User: What surface of the target does this minibinder cover? The target is a bacterial GCN5-related N-acetyltransferase.

Target sequence: MMEWHWLPFQELSTVQLYAAMQLRQRVFVLEQTCVFQDADGIDLHSWHGLGYLPNGELGAYARIVPPGQAFHLPSIGRVVTAPELRGKSAGYELMQQAMAQTARLFPGHDVKIGAQAHLQRFYSRFGFQPVGELYDEDGISHIHMIAPAAP

Starting binder: QNPEQKKFDEVYNSLKEAIEIAGKLGDKELFREAIAKFFEYYFGLSLEEVKNLKNPKQFFLFFAGKEFYELAYEVAKKVGDEELKKIFEKVLQ

A model of the two together, with the target as the first chain:
């Protein structure tokens, strides 16, 4: 169980921003060996979700991208959990929090993501369904998915 | 706690235990069944689909850490499952 904070970019402390970027780079760049521009400017317009462990370390992170930045729909991206938390429900907790916060920020909106193709089953648990065809992004196969707005 | 979230953890722990038991018994069929269920439950992938992935390090991200894949690799060696051994070698590279 983590303590969650959802902050727009301008409300992040420098330490919070550093921790988020550090975790993203540890997973995407170092572990996955994906060479890409992680800090892509979309962060400046996004809400940043920070899941803190009881010991004060950052255990999980995601960003909520407002409509009109990545897609005309709001989006969730940069979904990561600390390597020490893997194999548990940390990713499930993260997505539950992100979907709830997206619904609070953008009530009545469907949610669109660009999902790594091998995670389709995981995202389907939160109502996402694939749309369109597979595409390659940063050397990894992806597919767009849409979850309908909460009733 | 959400019942679906609790089941998510229970399935993980049960599959890890089955892998450990298969290793102790030298039971290749139990091992292979546990691994197949892991990939189907968490990823929706058959073992054939997993074998054909171009970037197997993707499996480090969400559901299992390095220690799980190291366990699976060691058990694959012990039970003589060369196909799964090769898969986990790629995951651990």

Model: It covers a patch of helices and loops. One side is the target's R86, G87, K88 and S89 loop and the helix bearing Y92 and E93. Beside these lie H118, L119, R121, F122 and R125, with E31, Q32 and I140 nearby. All structures and outcomes here are computed, and none comes from a binding measurement.

User: Each step mutates the baseline, the best binder so far. What does Y41H do to the starting design?

Model: Predicted affinity decreases. Y41, in the binder's helix 2, hydrogen bonds through its backbone to the target's R125, and with histidine the binder has no reliable placement. Histidine has the same backbone, so the larger tyrosine ring may help hold this part of the helix in position.

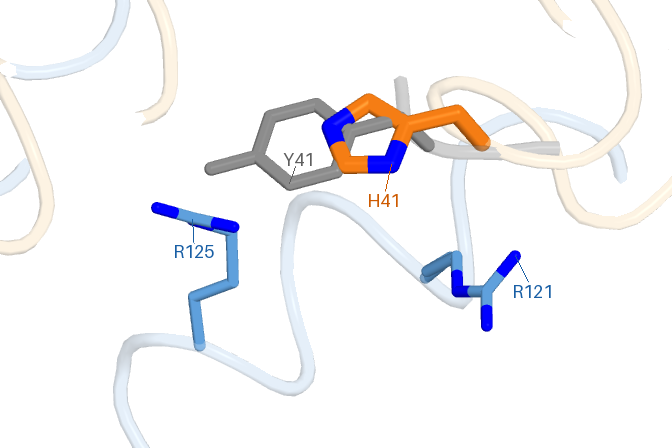
Y41H near the target's R121 and R125, with the old side chain in gray, the new one in orange and target residues in blue. The close-ups each come from a single predicted structure, whose polar contacts are dashed; the discussion ignores those that don't recur across predictions.

User: What about G65Q?

Model: This mutant is predicted to bind worse. G65 sits in a binder loop and only grazes the target's R86. With glutamine, the modelled complex becomes uncertain. A long, flexible polar side chain may suit this loop poorly, though such a faint contact explains little.

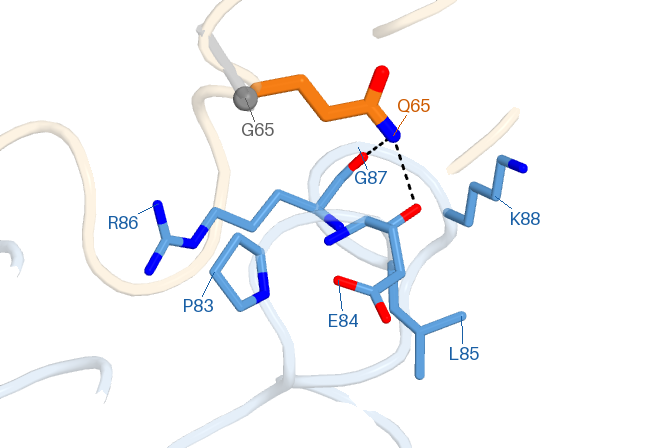
G65Q beside the target's stretch from P83 to K88.

User: How does Y12S fare?

Model: The predicted effect is negative. Y12, in the binder's helix 1, rests against the target's G87, and no dependable pose emerges with serine. Glycine leaves the backbone exposed for a flat ring to cover, and serine is probably too short to do that.

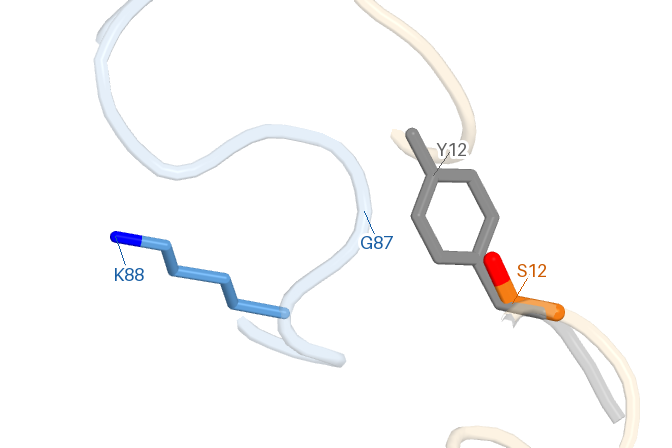
Y12S with the target's G87 and K88.

User: And Q5D, in the same helix?

Model: It is predicted to be harmful. The binder's Q5 lies against the target's S89 and Y92, whereas the aspartate version has no settled position. Aspartate has less reach and brings a negative charge near the target's E93, and either could be responsible.

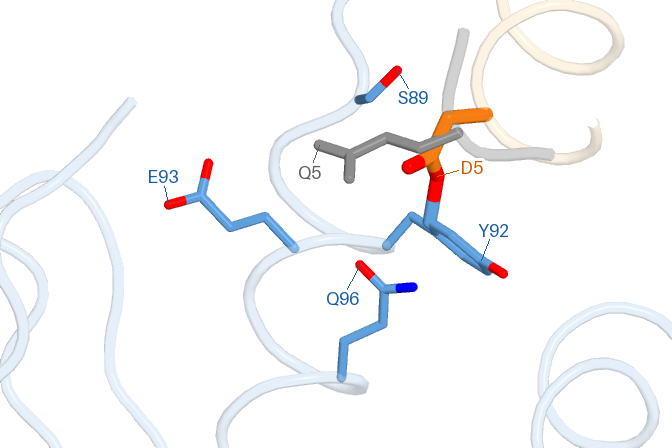
Q5D with the target's S89, Y92, E93 and Q96.

User: What happens with F63L and A64L together?

Model: The pair lowers predicted affinity. In the binder's loop, F63 makes a backbone-to-backbone hydrogen bond with the target's G87 and packs against L119 and F122, while A64 just brushes R86 and G87. The double mutant cannot be placed with confidence. Leucine might fill the ring's hydrophobic site poorly or crowd the space at 64, but the two effects cannot be separated.

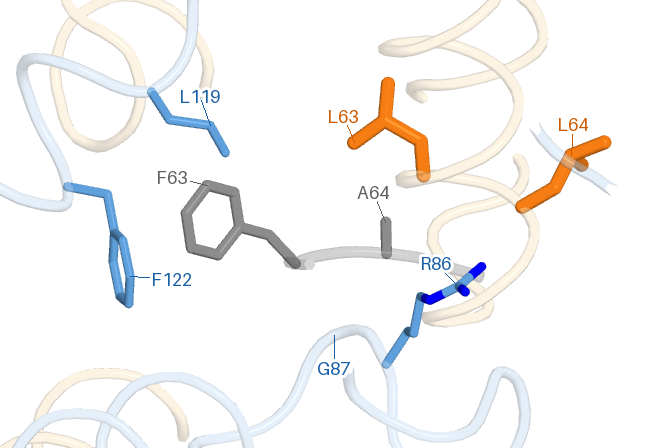
F63L and A64L, laid onto the earlier design's pose, with the target's R86, G87, L119 and F122.

User: What does Q58P do?

Model: The binder is predicted to bind worse. Its Q58, in helix 4, touches the target's H118 and hydrogen bonds to it through the backbone. With proline, the docking is unclear. Proline restricts the backbone and lacks an amide hydrogen, so it may distort the helix here.

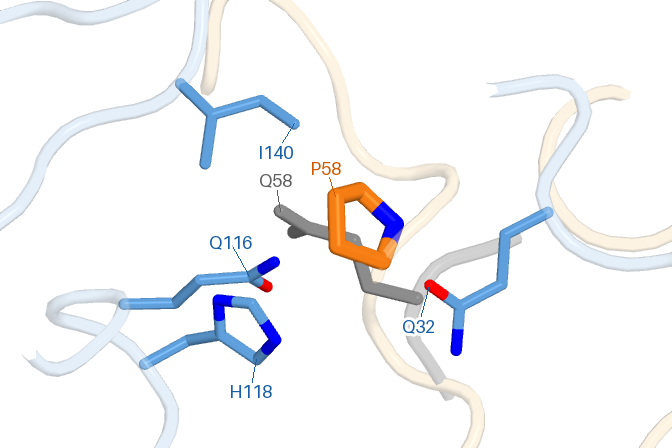
Q58P with the target's Q32, Q116, H118 and I140.

User: And G65P?

Model: Predicted affinity increases, and this becomes the baseline. Where glycine hardly reached the target's R86, proline packs against it, although the binder's Q5 stops packing on S89. The compact ring plausibly stiffens the loop while adding contact surface. Glutamine offers no such restraint, which could explain the opposite result.

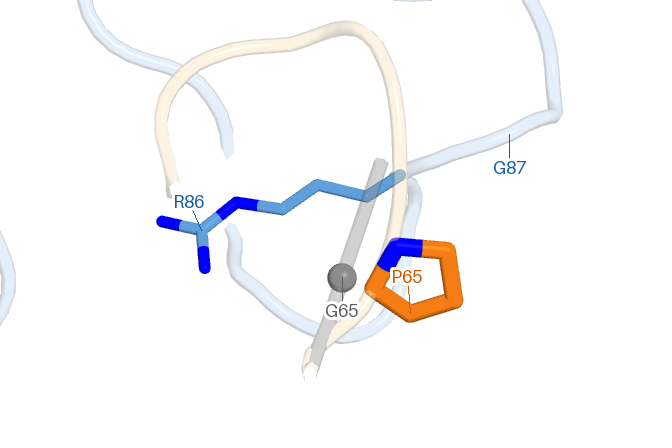
G65P with the target's R86 and G87.

User: What does F43Y do on that background?

Model: The predicted effect is positive, so Y43 is carried forward. Both rings pack from the binder's helix 2 against the target's H118 and L119, and the differences appear elsewhere. The binder's Q58 trades its packing on H118 for packing on Q32 and a hydrogen bond to that residue's backbone. Its L61 takes over the E31 contact from F60, which also loses its backbone hydrogen bond to R86. The added hydroxyl may subtly reseat the binder, though it shows no hydrogen bond to the target itself.

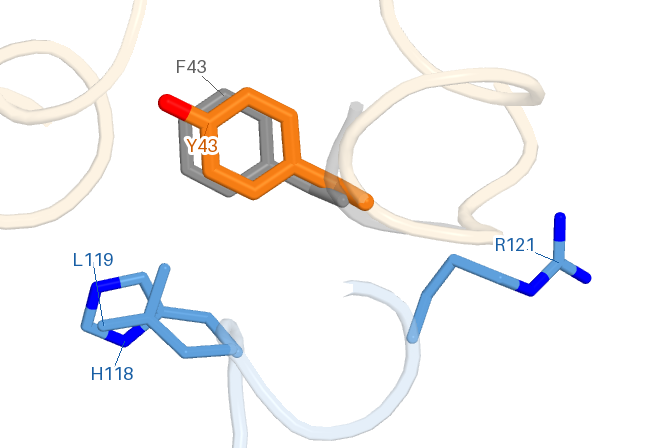
F43Y with the target's H118, L119 and R121.

User: How about Q5D combined with Y41E?

Model: Predicted affinity decreases sharply. In this baseline, the binder's Q5 hydrogen bonds to the target's S89 and lies on Y92, while Y41 packs against R125 as well as bonding to it through the backbone. The mutant has no trustworthy pose. Glutamate might seem a natural partner for arginine, but it gives up the broad ring. Since Q5D was already unfavorable alone, the share due to Y41E is unknown.

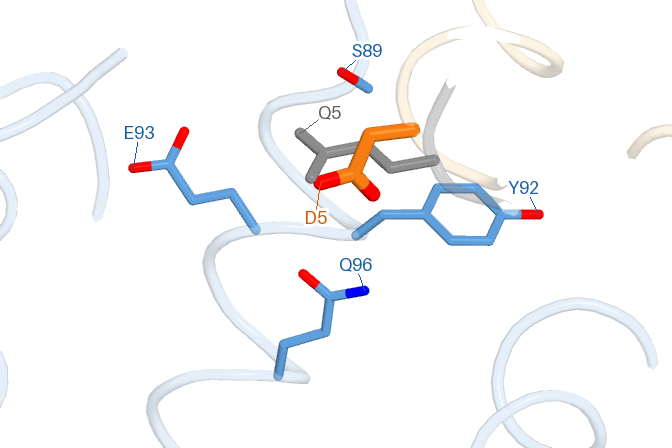
The Q5D mutation of this pair, with the target's S89, Y92, E93 and Q96.

User: What is the effect of F59Y?

Model: It is predicted to be helpful and joins the baseline. F59, in the binder's helix 4, packs against the target's H118. Tyrosine keeps that contact, reaches I140 and gains a hydrogen bond from its own backbone to H118. Because that bond does not use the hydroxyl, the benefit may come from a closer fit of the whole residue.

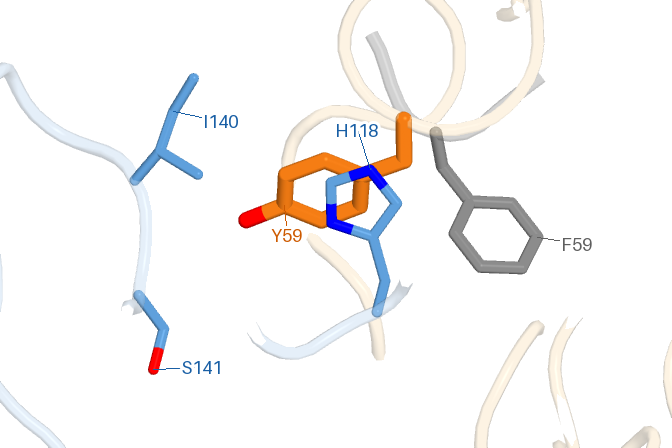
F59Y with the target's H118, I140 and S141.

User: And Y41W with Y43Q?

Model: This design is predicted to bind much worse. The binder's Y41 sat against the target's R125 and its Y43 against H118 and L119; with both replaced, no convincing arrangement is found. Tryptophan may be too bulky, and glutamine lacks a ring to cover L119. Either or both could cause the loss.

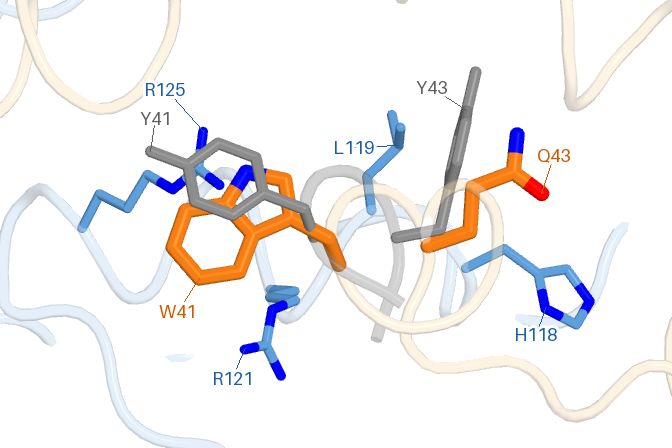
Y41W and Y43Q with the target's H118, L119, R121 and R125.

User: What about F39Y?

Model: The predicted effect is strongly negative. Neither residue at this position in the binder's helix 2 keeps a consistent contact with the target, so the contacts do not explain it. One possibility is that the hydroxyl disturbs the binder's own packing.

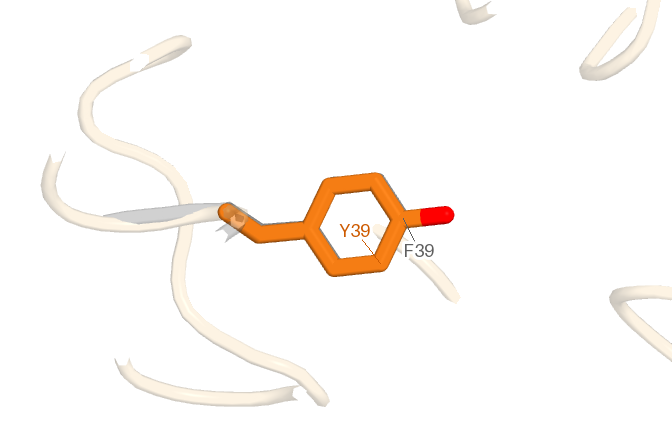
F39Y, with no target residue close enough to be drawn.

User: How does E4Q turn out?

Model: It is predicted to be harmless, with essentially no change, and the baseline keeps E4. That glutamate, in the binder's helix 1, hydrogen bonds to the target's Y92, whereas glutamine only skims it. This suggests that neither the bond nor the charge contributes much.

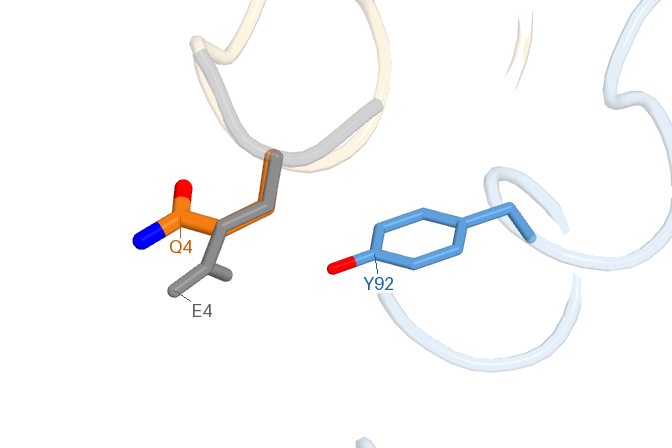
E4Q with the target's Y92.

User: What do D9R and K85A do together?

Model: The pair is predicted to bind better, and both enter the baseline. D9, in the binder's helix 1, hydrogen bonds to the side chain and backbone of the target's S89. Arginine gives up those bonds and packs on K88, probably using its long aliphatic stem, while the binder's Q5 gains contact with E93. Position 85, in the binder's helix 6, has no lasting target contact as lysine or alanine. D9R makes the visible change at the interface, but neither mutation is tested alone, so the credit is shared.

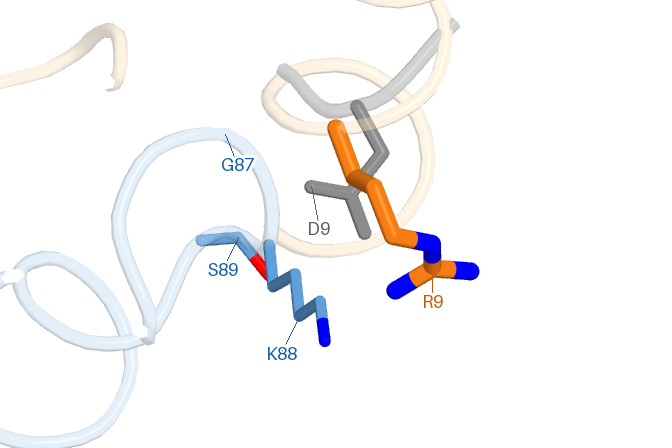
The D9R mutation of this pair, with the target's G87, K88 and S89.

User: And E4Y with A64Q?

Model: Predicted affinity decreases greatly, and the baseline stands. The binder's E4 now rests on the target's Y92, and A64 lightly touches R86 and G87. With both mutations, the binder's position is unresolved. Both pairs that enlarge A64 are unfavorable, hinting at limited room there, but tyrosine at 4 could also be responsible.

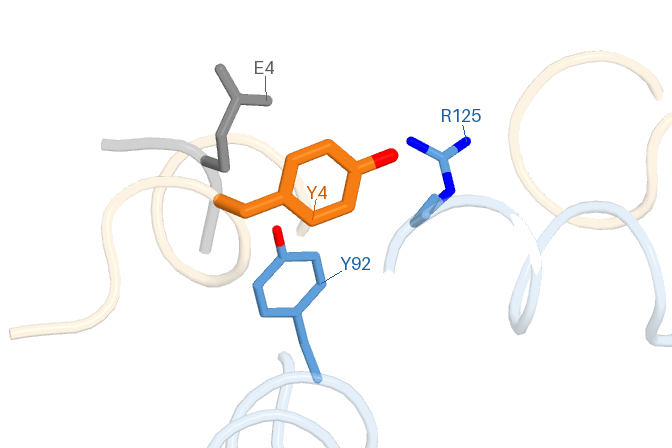
The E4Y mutation of this pair, laid onto the earlier design's pose, with the target's Y92 and R125.

User: Which design is best overall?

Model: The one carrying D9R, F43Y, F59Y, G65P and K85A. It is predicted to bind far better than the starting design, and its modelled interface is confident.

Final binder: QNPEQKKFREVYNSLKEAIEIAGKLGDKELFREAIAKFFEYYYGLSLEEVKNLKNPKQYFLFFAPKEFYELAYEVAKKVGDEELAKIFEKVLQ

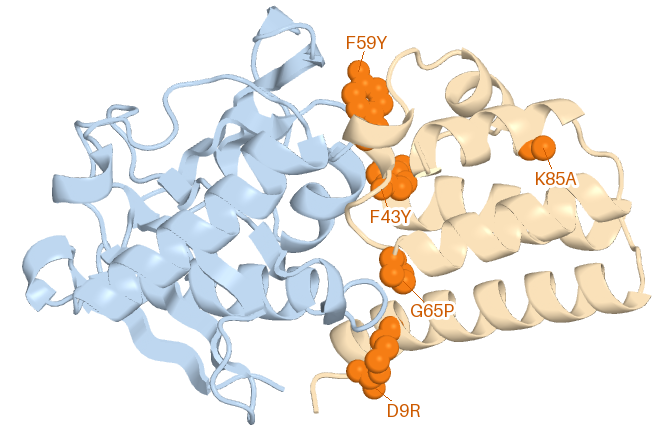
The whole final complex, with the target in pale blue, the binder in pale orange and side chains that differ from the start as orange spheres.

User: So what does this target want from a binder?

Model: The predictions favor aromatic side chains across much of the interface: the binder's Y12 over the target's G87, Y41 against R125, Y43 on H118 and L119, and Y59 between H118 and I140. The binder's F62 and F63 cover L119 and F122, and its F8 lies against Y92, F122 and R125, although none of these is tested alone.

Around those rings, the predictions favor the binder's Q5 reaching the target's S89 and Y92, Q58 beside Q32, and P65 against R86. R9 on the target's K88 is favored in company with A85. The binder's E40 keeps a salt bridge to R121, and its L61 and F63 keep backbone hydrogen bonds to R86 and G87. Binder position 4 accepts glutamate or glutamine.

In the binder, the predictions argue against aspartate at 5, serine at 12, histidine at 41, proline at 58 and glutamine at 65, and more tentatively against larger side chains at 64. They also favor keeping F39, where a single added hydroxyl carries a large predicted cost even without a steady target contact.